Residue changes in a 64-residue minibinder against a microsomal glutathione S-transferase 2-like protein

The target is a microsomal glutathione S-transferase 2-like protein from Comatulida; the sequence shown may be one domain of it.

Target sequence: MEEHVLPFVLPATVALLSSYQLAQFAMKVGKARAKFKVKPPATEGDPGFIRAFRAHQNSLEFAPIFLTSHTVASIYFHPVAASVVSLVYIYGRHLYFEGYCHETDERLPGFRLSTKALKALIAMGITGVSLGALKYYAGIDLKKSAMDAISNYWS

Starting binder sequence: MSLGSFVVETQEAFDDNLNEEEKKILEKLAEVLDKAFDDDVDDDDFDEAFEEWLDAIGDAFSSA

The predicted pose of the binder on its target:
């Protein structure tokens, strides 16, 4: 067996950590319903409930963007570099939710940090895909030219 | 060590076959990442770094 270092175990674990965090946010919204007496399916009521509900909803809105960017950057750029930046995103989301639950303006440090990390992941992902495309399509052009030359020779 | 330097040095250690245009893409990426996390950088300076990064990508494809 060659090296058993699975370069994608770390980004897979980070993706699961993000999913667990979102589940914890959903559970905290449920606890907020009991605390602030807001029955399903209502999404309005006590400001304390609304802050928790909005913090979770914003995190859900960004989750597909994060998971796509994290996955692409991990595969096409570098799994360790992408995971480090993704952990910063996850920490930013923690600050966002906890701040928002306490007071509306306290969400902003976490929002800024998670947004910075997400921009970094997107830029890393685009760079990784671009480098991969440059290598792959240059290789195809050479292979096609060689195959055409061989075909012409035998025809 | 800045975030941009960390990210770029990690990628350069990972890939030994970077040509000069690909190294330029990584250099411009590092500038974008560092400016993204610098609260003292204004939007115009960030936008300039972002455009230079896109230009480096475009130049590499034009040369490919």
């Amino acid at each position: 067996m060659e090296e058993h270092v699975l370069p994608f175990v770390l980004p897979a674990t980070v993706a699961l950590l993000s999913s667990y965090q979102l589940a914890q946010f959903a559970m905290k919204v449920g606890k907020a319903r009991a605390k602030f007496k807001v029955k399903p399916p209502a999404t309005e009521g006590d400001p304390g409930f609304i802050r928790a509900f909005r913090a979770h909803q914003n995190s859900l809105e960004f989750a597909p963007i994060f998971l796509t960017s994290h996955t692409v950057a991990s595969i096409y750029f570098h799994p360790v570099a992408a995971s480090v930046v993704s952990l910063v995103y996850i920490y930013g989301r923690h600050l966002y939710f906890e701040g928002y639950c306490h007071e509306t303006d306290e969400r902003l440090p976490g929002f800024r940090l998670s947004t910075k990390a997400l921009k970094a992941l997107i830029a890393m992902g685009i760079t990784g895909v671009s480098l991969g495309a440059l290598k792959y399509y240059a290789g195809i052009d050479l292979k096609k030219s060689a195959m055409d030359a061989i075909s012409n020779y035998w025809s | 060590m800045s975030l941009g330097s960390f990210v770029v040095e990690t990628q350069e250690a990972f890939d030994d076959n970077l040509n000069e245009e690909e190294k330029k893409i990584l250099e411009k990426l590092a500038e974008v990442l560092d400016k993204a996390f610098d609260d003292d950088v204004d939007d115009d300076d960030f936008d300039e770094a972002f455009e230079e990064w896109l230009d480096a990508i475009g130049d590499a494809f034009s040369s490919a």

None of the binders described here has been made or tested; their structures and their effects on binding alike are computed.

The first variant, F6L/L29E, is predicted to render the binder far less potent at binding the target than the starting design, which serves as the first running best. In that design, Phe6 on helix 1 lies against the target's Val84, while Leu29 on helix 2 covers Phe77, Ala123 and Thr127. The model finds no reliable placement for the altered binder, so its new contacts cannot be read. A likely contributor is the glutamate, which brings a negative charge to a largely apolar patch. The starting design remains the running best.

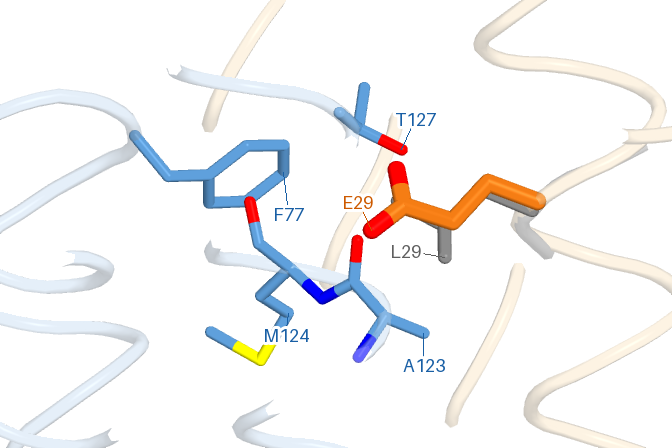
Close-up of L29E near target residues Phe77, Ala123, Met124 and Thr127, with the old side chain in gray, the new one in orange and the target's residues in blue. These views use one predicted model apiece and draw its polar contacts as dashes; a bond that most other predictions lack is treated as absent in the text.

Were the binder to take on L33K/F61Q, the predicted result would be a large loss of binding. Leu33, on helix 2, sits against the target's Ala120. Phe61, near the end of helix 3, covers Ser130, Ala133 and Leu134. With both replaced, the predicted complex is too uncertain to show what lysine or glutamine would touch. Both replacements put polar groups where the binder had apolar ones, which probably suits these neighbors poorly, though the two effects cannot be separated. The running best is unchanged.

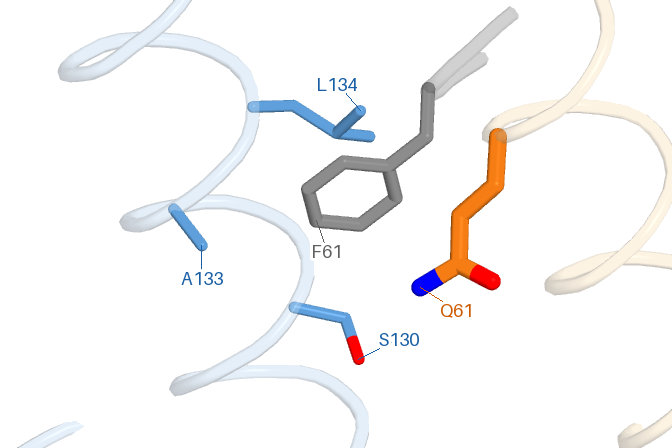
Close-up of F61Q, made together with L33K, near target residues Ser130, Ala133 and Leu134.

In the mutant Q11M/F61Q, target binding is predicted to be greatly diminished. Gln11 on helix 1 touches the target's Phe77, and Phe61 makes the helix 3 contacts just described. Again the model gives no trustworthy pose, so whether Met11 still meets Phe77 is unknown. Glutamine at 61 lacks the aromatic ring that covers Ala133 and Leu134, a plausible part of the loss, but Q11M may contribute too. The starting design carries on.

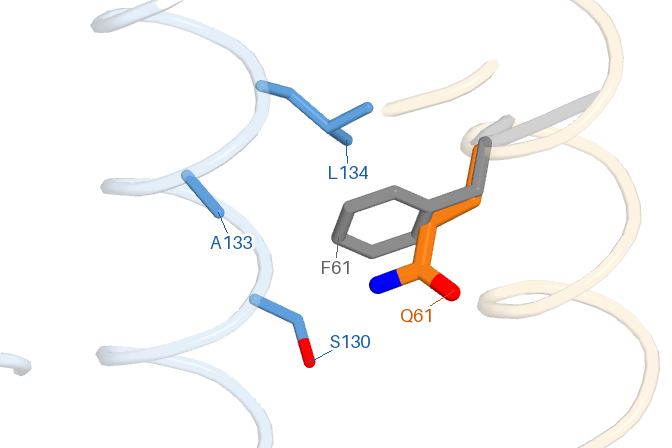
Close-up of F61Q, made together with Q11M, near target residues Ser130, Ala133 and Leu134.

Following E22F/L26Y, this binder is predicted to bind the target more weakly. Both positions are on helix 2. Glu22 touches the target's Leu131 and forms a salt bridge with its Lys135; Leu26 rests on Phe77. The new arrangement is not predicted with confidence. Phenylalanine has no charge with which to pair with Lys135, so losing that salt bridge may be part of the cost, with the share due to L26Y unknown. The running best stays in place.

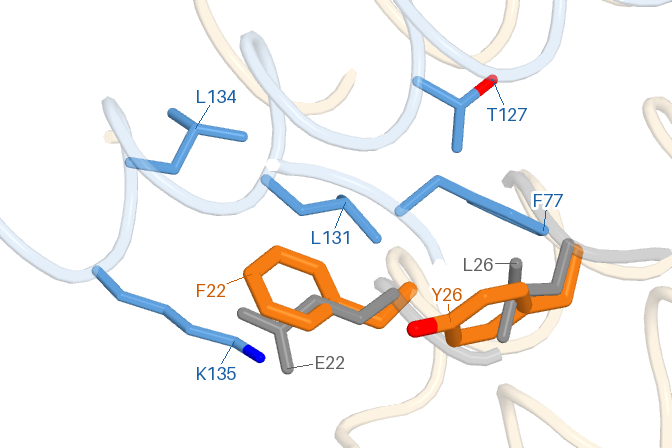
Close-up of E22F and L26Y near target residues Phe77, Thr127, Leu131, Leu134 and Lys135.

On the matter of F6L/I57R, predicted binding suffers badly. Phe6 lies against the target's Val84 from helix 1. Ile57, on helix 3, makes only marginal contact with Ile126 and Ser130. No dependable pose emerges for the pair of replacements. Arginine is larger than isoleucine and charged, and it may be a poor neighbor for Ile126, but F6L is present as well and the model does not divide the blame. Neither replacement is kept.

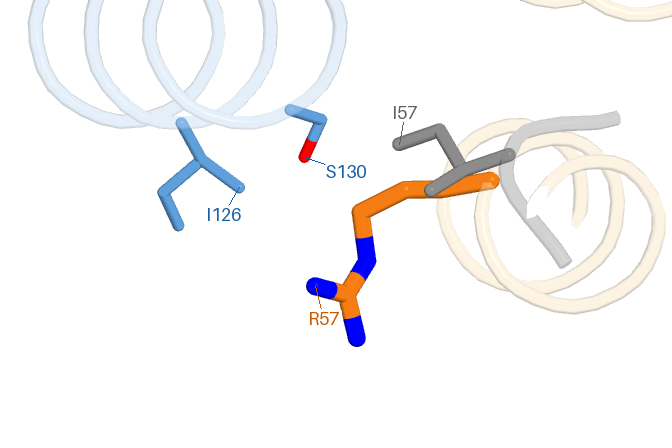
Close-up of I57R near target residues Ile126 and Ser130.

T10E/Q11H/F37W is predicted to render the binder neither clearly more nor clearly less potent at binding the target. Thr10 and Gln11, on helix 1, begin in contact with the target's His78 and Phe77 respectively; Phe37, at the end of helix 2, lies against Lys116 and Ala117. Glu10 still touches His78, adds Ala81, and hydrogen-bonds to His78 through its own backbone. The His11 side chain hydrogen-bonds to the backbone of Phe77 and touches Phe77 and Leu131. Trp37 adds Val88 to its neighbors and a bond from its backbone to Lys116, while Phe6 gains Ala81. The contacts do not explain why so many additions bring no predicted gain. The running best is still the starting design.

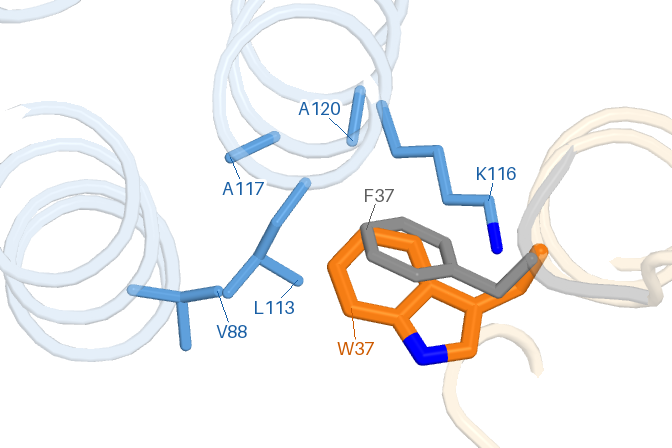
Close-up of F37W near target residues Val88, Leu113, Lys116, Ala117 and Ala120.

Were the binder to take on T10L/Q11K, the predicted result would be a large improvement in binding. These are the same neighboring helix 1 positions. Where Thr10 touches only the target's His78, Leu10 also reaches Val80 and Ala81. Where Gln11 merely touches Phe77, Lys11 keeps that contact and its side chain hydrogen-bonds to the backbone of Tyr76 and Phe77. Leucine's larger apolar side chain probably suits Val80 and Ala81 better than threonine's, but the two replacements arrive together and share the credit. Both are carried forward in the new running best.

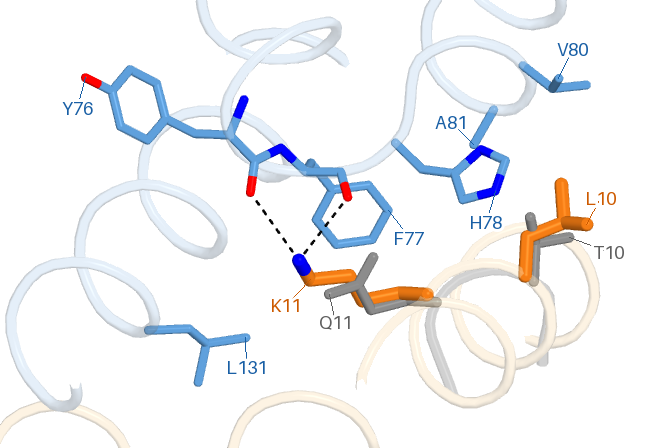
Close-up of T10L and Q11K near target residues Tyr76, Phe77, His78, Val80, Ala81 and Leu131.

In the mutant K11L/L29H/F61Q, target binding is predicted to be greatly diminished. In the running best, Lys11 hydrogen-bonds to the backbone of the target's Tyr76 and Phe77, Leu29 covers Phe77, Ala123, Met124 and Thr127, and Phe61 covers Ser130, Ala133 and Leu134. The altered complex has no well-defined pose. Leucine at 11 cannot make the side-chain hydrogen bonds that lysine makes, which may account for some of the loss; the other two replacements may matter as much. The T10L/Q11K design remains the running best.

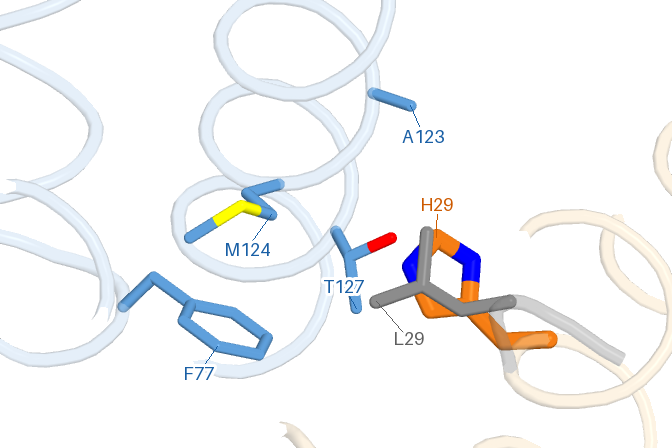
Close-up of L29H, laid onto the earlier design's pose, near target residues Phe77, Ala123, Met124 and Thr127.

Following L10I/L29E/A36R, this binder is predicted to bind the target far more weakly. Leu10 sits on the target's His78, Val80 and Ala81; Leu29 lies over Phe77, Ala123, Met124 and Thr127; Ala36, on helix 2, only grazes Lys116. The model cannot place the new side chains reliably. Arginine at 36 would bring a positive charge close to the positively charged Lys116, a likely source of repulsion, while L29E again puts a charge on an apolar patch. None of the three is retained.

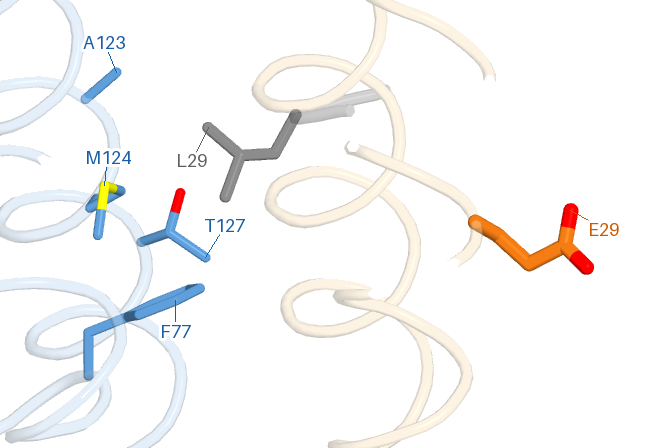
Close-up of L29E, laid onto the earlier design's pose, near target residues Phe77, Ala123, Met124 and Thr127.

On the matter of F37P/F61I, predicted binding suffers badly. Phe37 lies against the target's Lys116 and Ala117 from helix 2, and Phe61 covers Ser130, Ala133 and Leu134 from helix 3. Neither new contact set can be read, since the pose is uncertain. Proline generally disturbs a helix and has no aromatic ring to offer, so F37P is a reasonable suspect, though F61I also removes a ring. The running best is unaltered.

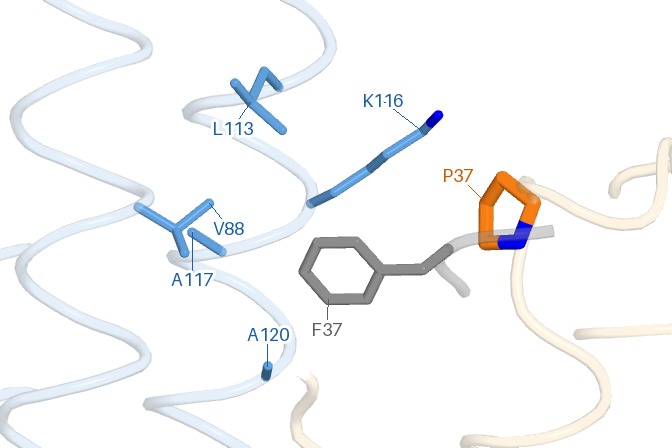
Close-up of F37P, laid onto the earlier design's pose, near target residues Val88, Leu113, Lys116, Ala117 and Ala120.

L26F/L29I/F61Y is predicted to render the binder far less potent at binding the target. Leu26 touches the target's Phe77 and Leu131, next to the patch covered by Leu29, while Phe61 sits at Ser130, Ala133 and Leu134. All three replacements are conservative: two leucines give way to other apolar residues, and tyrosine differs from phenylalanine by one hydroxyl group. With no confident complex to inspect, the contacts offer no explanation for so large a loss. The T10L/Q11K design carries on.

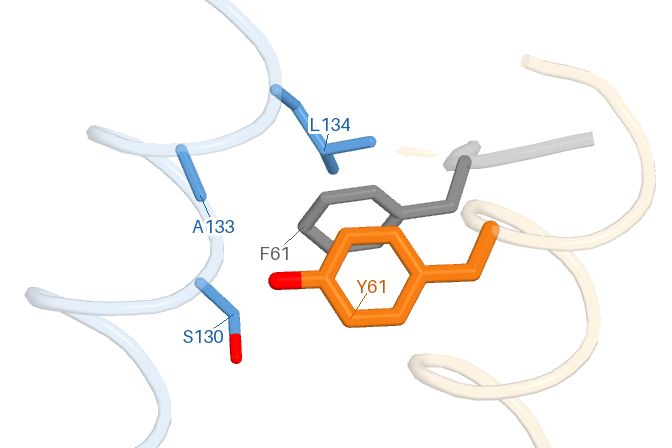
Close-up of F61Y, made together with L26F and L29I, near target residues Ser130, Ala133 and Leu134.

Were the binder to take on K11E/F37H/F61W, the predicted result would be a large loss of binding. Lys11 hydrogen-bonds through its side chain to the backbone of the target's Tyr76 and Phe77; Phe37 meets Lys116 and Ala117; Phe61 covers Ser130, Ala133 and Leu134. The predicted pose is again unreliable. Tryptophan is bulkier than phenylalanine and may not fit the space at 61, but K11E also reverses a charge and F37H shrinks an aromatic contact. The running best stays as it is.

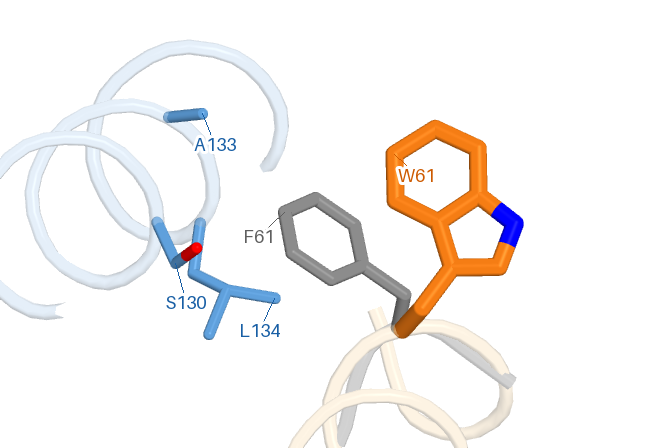
Close-up of F61W, laid onto the earlier design's pose, near target residues Ser130, Ala133 and Leu134.

In the mutant V7A/D39Y/F61N, target binding is predicted to be greatly diminished. Here the pose can be read. Val7, on helix 1, touches the target's Phe77, Ala81 and Met124; Ala7 retains only Phe77. Asp39, in the loop after helix 2, gives up its salt bridge with Lys116, and Tyr39 finds no lasting contact in exchange. Asn61 only grazes Leu134. Phe6 also loses Val84 and Ala60 loses Leu134, while Phe37 gains Leu113 and Ala120. The smaller, polar asparagine probably cannot replace phenylalanine's apolar cover, though the lost salt bridge may weigh as well. The running best does not change.

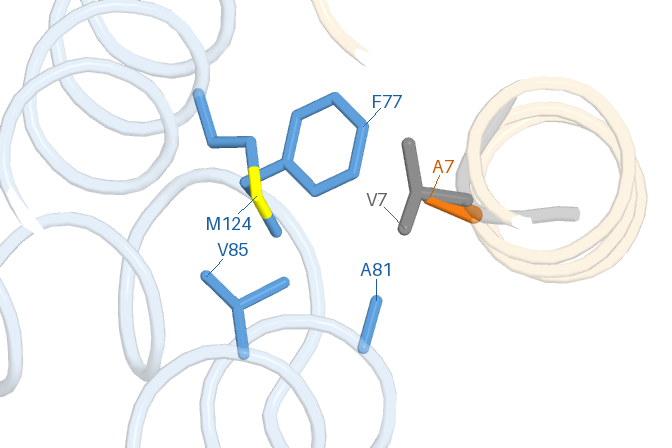
Close-up of V7A, made together with D39Y and F61N, near target residues Phe77, Ala81, Val85 and Met124.

Following F14Q/L29T/W53F, this binder is predicted to bind the target more strongly. Gln14, on helix 1, still touches the target's His78, as Phe14 did. Thr29 gives up the broad apolar contacts of Leu29 for a hydrogen bond to Thr127. Phe53, on helix 3, stays against Ala123 and Ile126 but lacks the hydrogen bond Trp53 made to Thr127. Elsewhere Phe37 gains Val88, Phe46 gains Lys119 and Ile57 gains Ser130, while Phe6 loses Val84 and Leu26 loses Phe77. Threonine, small and uncharged but able to hydrogen-bond, may suit the spot beside Thr127; no replacement is isolated. All three join T10L/Q11K in the new running best.

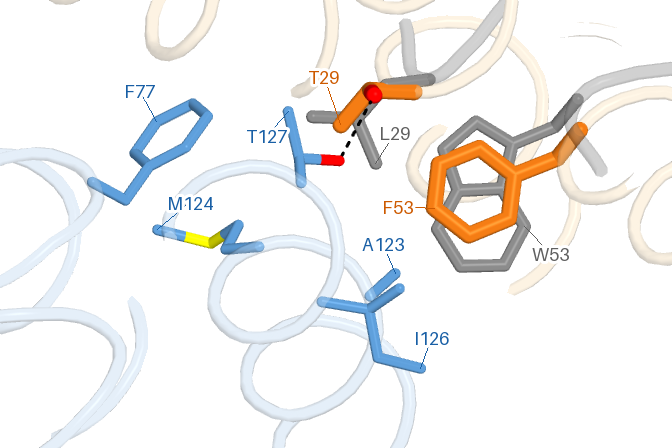
Close-up of L29T and W53F near target residues Phe77, Ala123, Met124, Ile126 and Thr127.

On the matter of V7A/E21G, predicted binding is essentially unaffected. Val7 touches the target's Phe77 and Ala81 in the running best, and Ala7 keeps Phe77 alone. Position 21, on helix 2, has no lasting target contact before or after. Leu10 gains Val80 and the binder's Ile25 gains Leu131, which may offset the little that the smaller alanine gives up. The running best is unchanged.

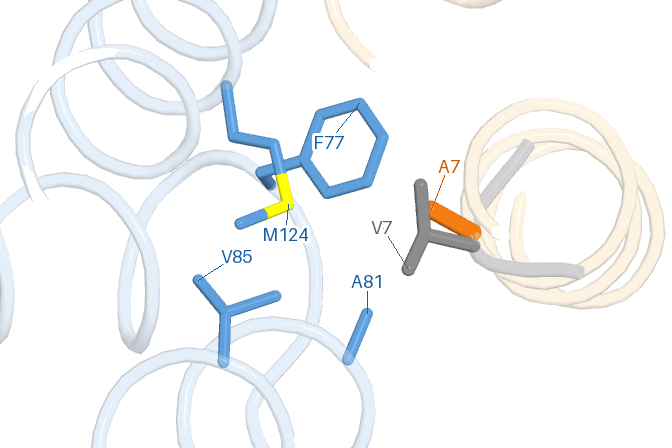
Close-up of V7A, made together with E21G, near target residues Phe77, Ala81, Val85 and Met124.

F6W/N17D is predicted to render the binder about as potent at binding the target as before. Phe6 now only grazes the target's Val84, and the larger Trp6 makes fuller contact with it. Position 17, in the loop after helix 1, has no lasting contact with either side chain. One better contact at the rim of the interface is perhaps too little to shift the prediction. The replacements are not carried forward.

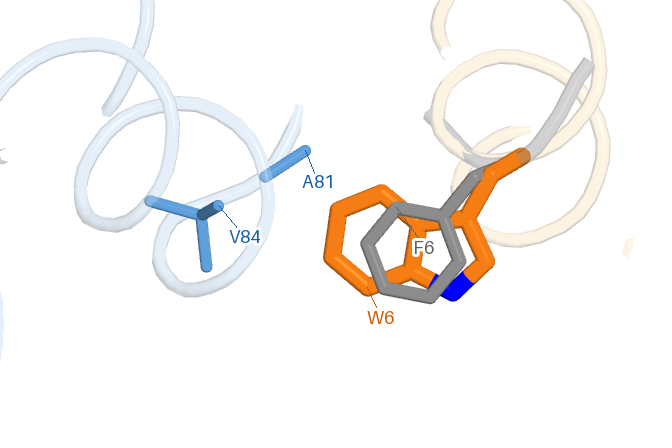
Close-up of F6W near target residues Ala81 and Val84.

Were the binder to take on Q14R/T29E/F37L, the predicted result would be a large loss of binding. Arg14 still touches the target's His78. Glu29 touches Phe77, Ala123 and Met124, and its side chain hydrogen-bonds to Thr127 and to the backbone of Met124. Leu37 only grazes Val88, Leu113 and Ala117, where Phe37 had firm contact with Val88, Lys116 and Ala117. Leu10 gains Val80. Leucine lacks phenylalanine's flat ring, which may explain part of the loss, but a charge at 29 may be costly too, despite its hydrogen bonds. The running best stands.

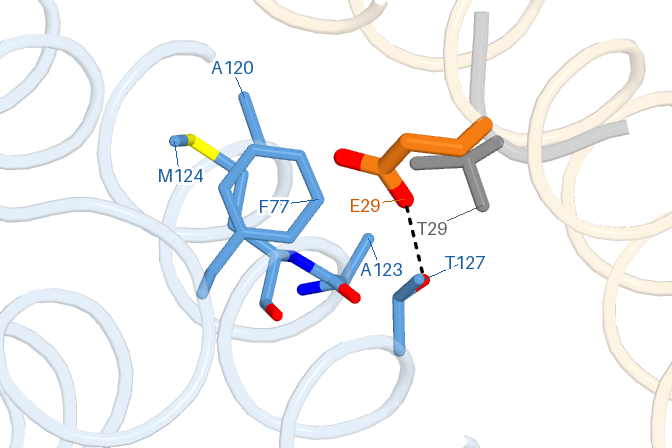
Close-up of T29E near target residues Phe77, Ala120, Ala123, Met124 and Thr127.

In the mutant L33H/F61Y, target binding is predicted to be greatly diminished. Leu33 now touches the target's Ala120 and Met124, and Phe61 still covers Ser130, Ala133 and Leu134. The model loses confidence in the pose once both are replaced. Histidine is more polar than leucine and probably suits Ala120 and Met124 less well; F61Y may also contribute. The running best keeps Leu33 and Phe61.

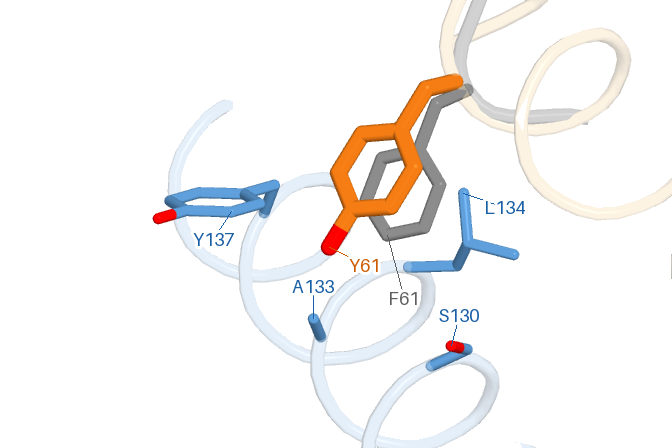
Close-up of F61Y, made together with L33H and laid onto the earlier design's pose, near target residues Ser130, Ala133, Leu134 and Tyr137.

Following V8A/E9K, this binder is predicted to bind the target about as strongly as before. Both positions are on helix 1, and neither has a lasting target contact before or after replacement. Leu26 moves from the target's Leu131 to Phe77, a small exchange. Side chains that do not meet the target would be expected to matter little to binding, even when, as in E9K, the charge reverses. The running best is kept.

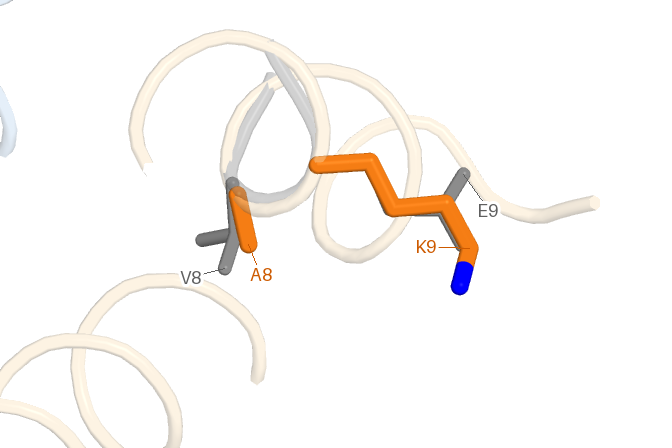
Close-up of V8A and E9K, with no target residue close enough to be drawn.

The overall best is therefore the design carrying T10L/Q11K and F14Q/L29T/W53F, predicted to bind the target far more strongly than the starting design.

Best binder sequence: MSLGSFVVELKEAQDDNLNEEEKKILEKTAEVLDKAFDDDVDDDDFDEAFEEFLDAIGDAFSSA

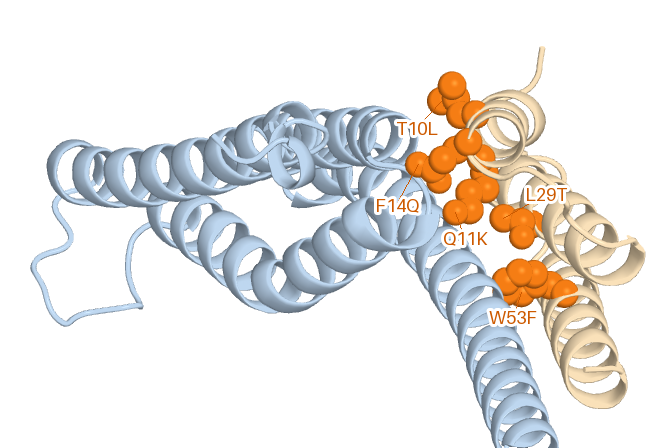
The whole final complex, with the target in pale blue, the binder in pale orange and the side chains that differ from the start as orange spheres.

What the predictions favor for this target is an apolar surface with a few well-placed polar contacts. On helix 1, position 10 favors leucine against the target's His78 and Ala81, and position 11 favors lysine, whose side chain hydrogen-bonds to the backbone of Tyr76 and Phe77; these two are credited only as a pair. Position 7 tolerates alanine when paired with E21G. On helix 2, position 33 seems to want an apolar leucine against Ala120 and Met124, and position 37 an aromatic side chain: tryptophan appears in a variant that holds level, while proline, histidine and leucine appear only in large losses. Position 29 accepts threonine beside Thr127, and glutamate there is best avoided, since it accompanies a large loss each time. In the loop that follows, Asp39 is worth keeping for its salt bridge with Lys116. On helix 3, phenylalanine at 53 lies well against Ala123 and Ile126, and phenylalanine at 61 covers Ser130, Ala133 and Leu134. Every replacement tried at 61, whether polar, aliphatic or aromatic, comes with a large predicted loss, but always alongside other changes, so its importance is strongly suggested rather than isolated.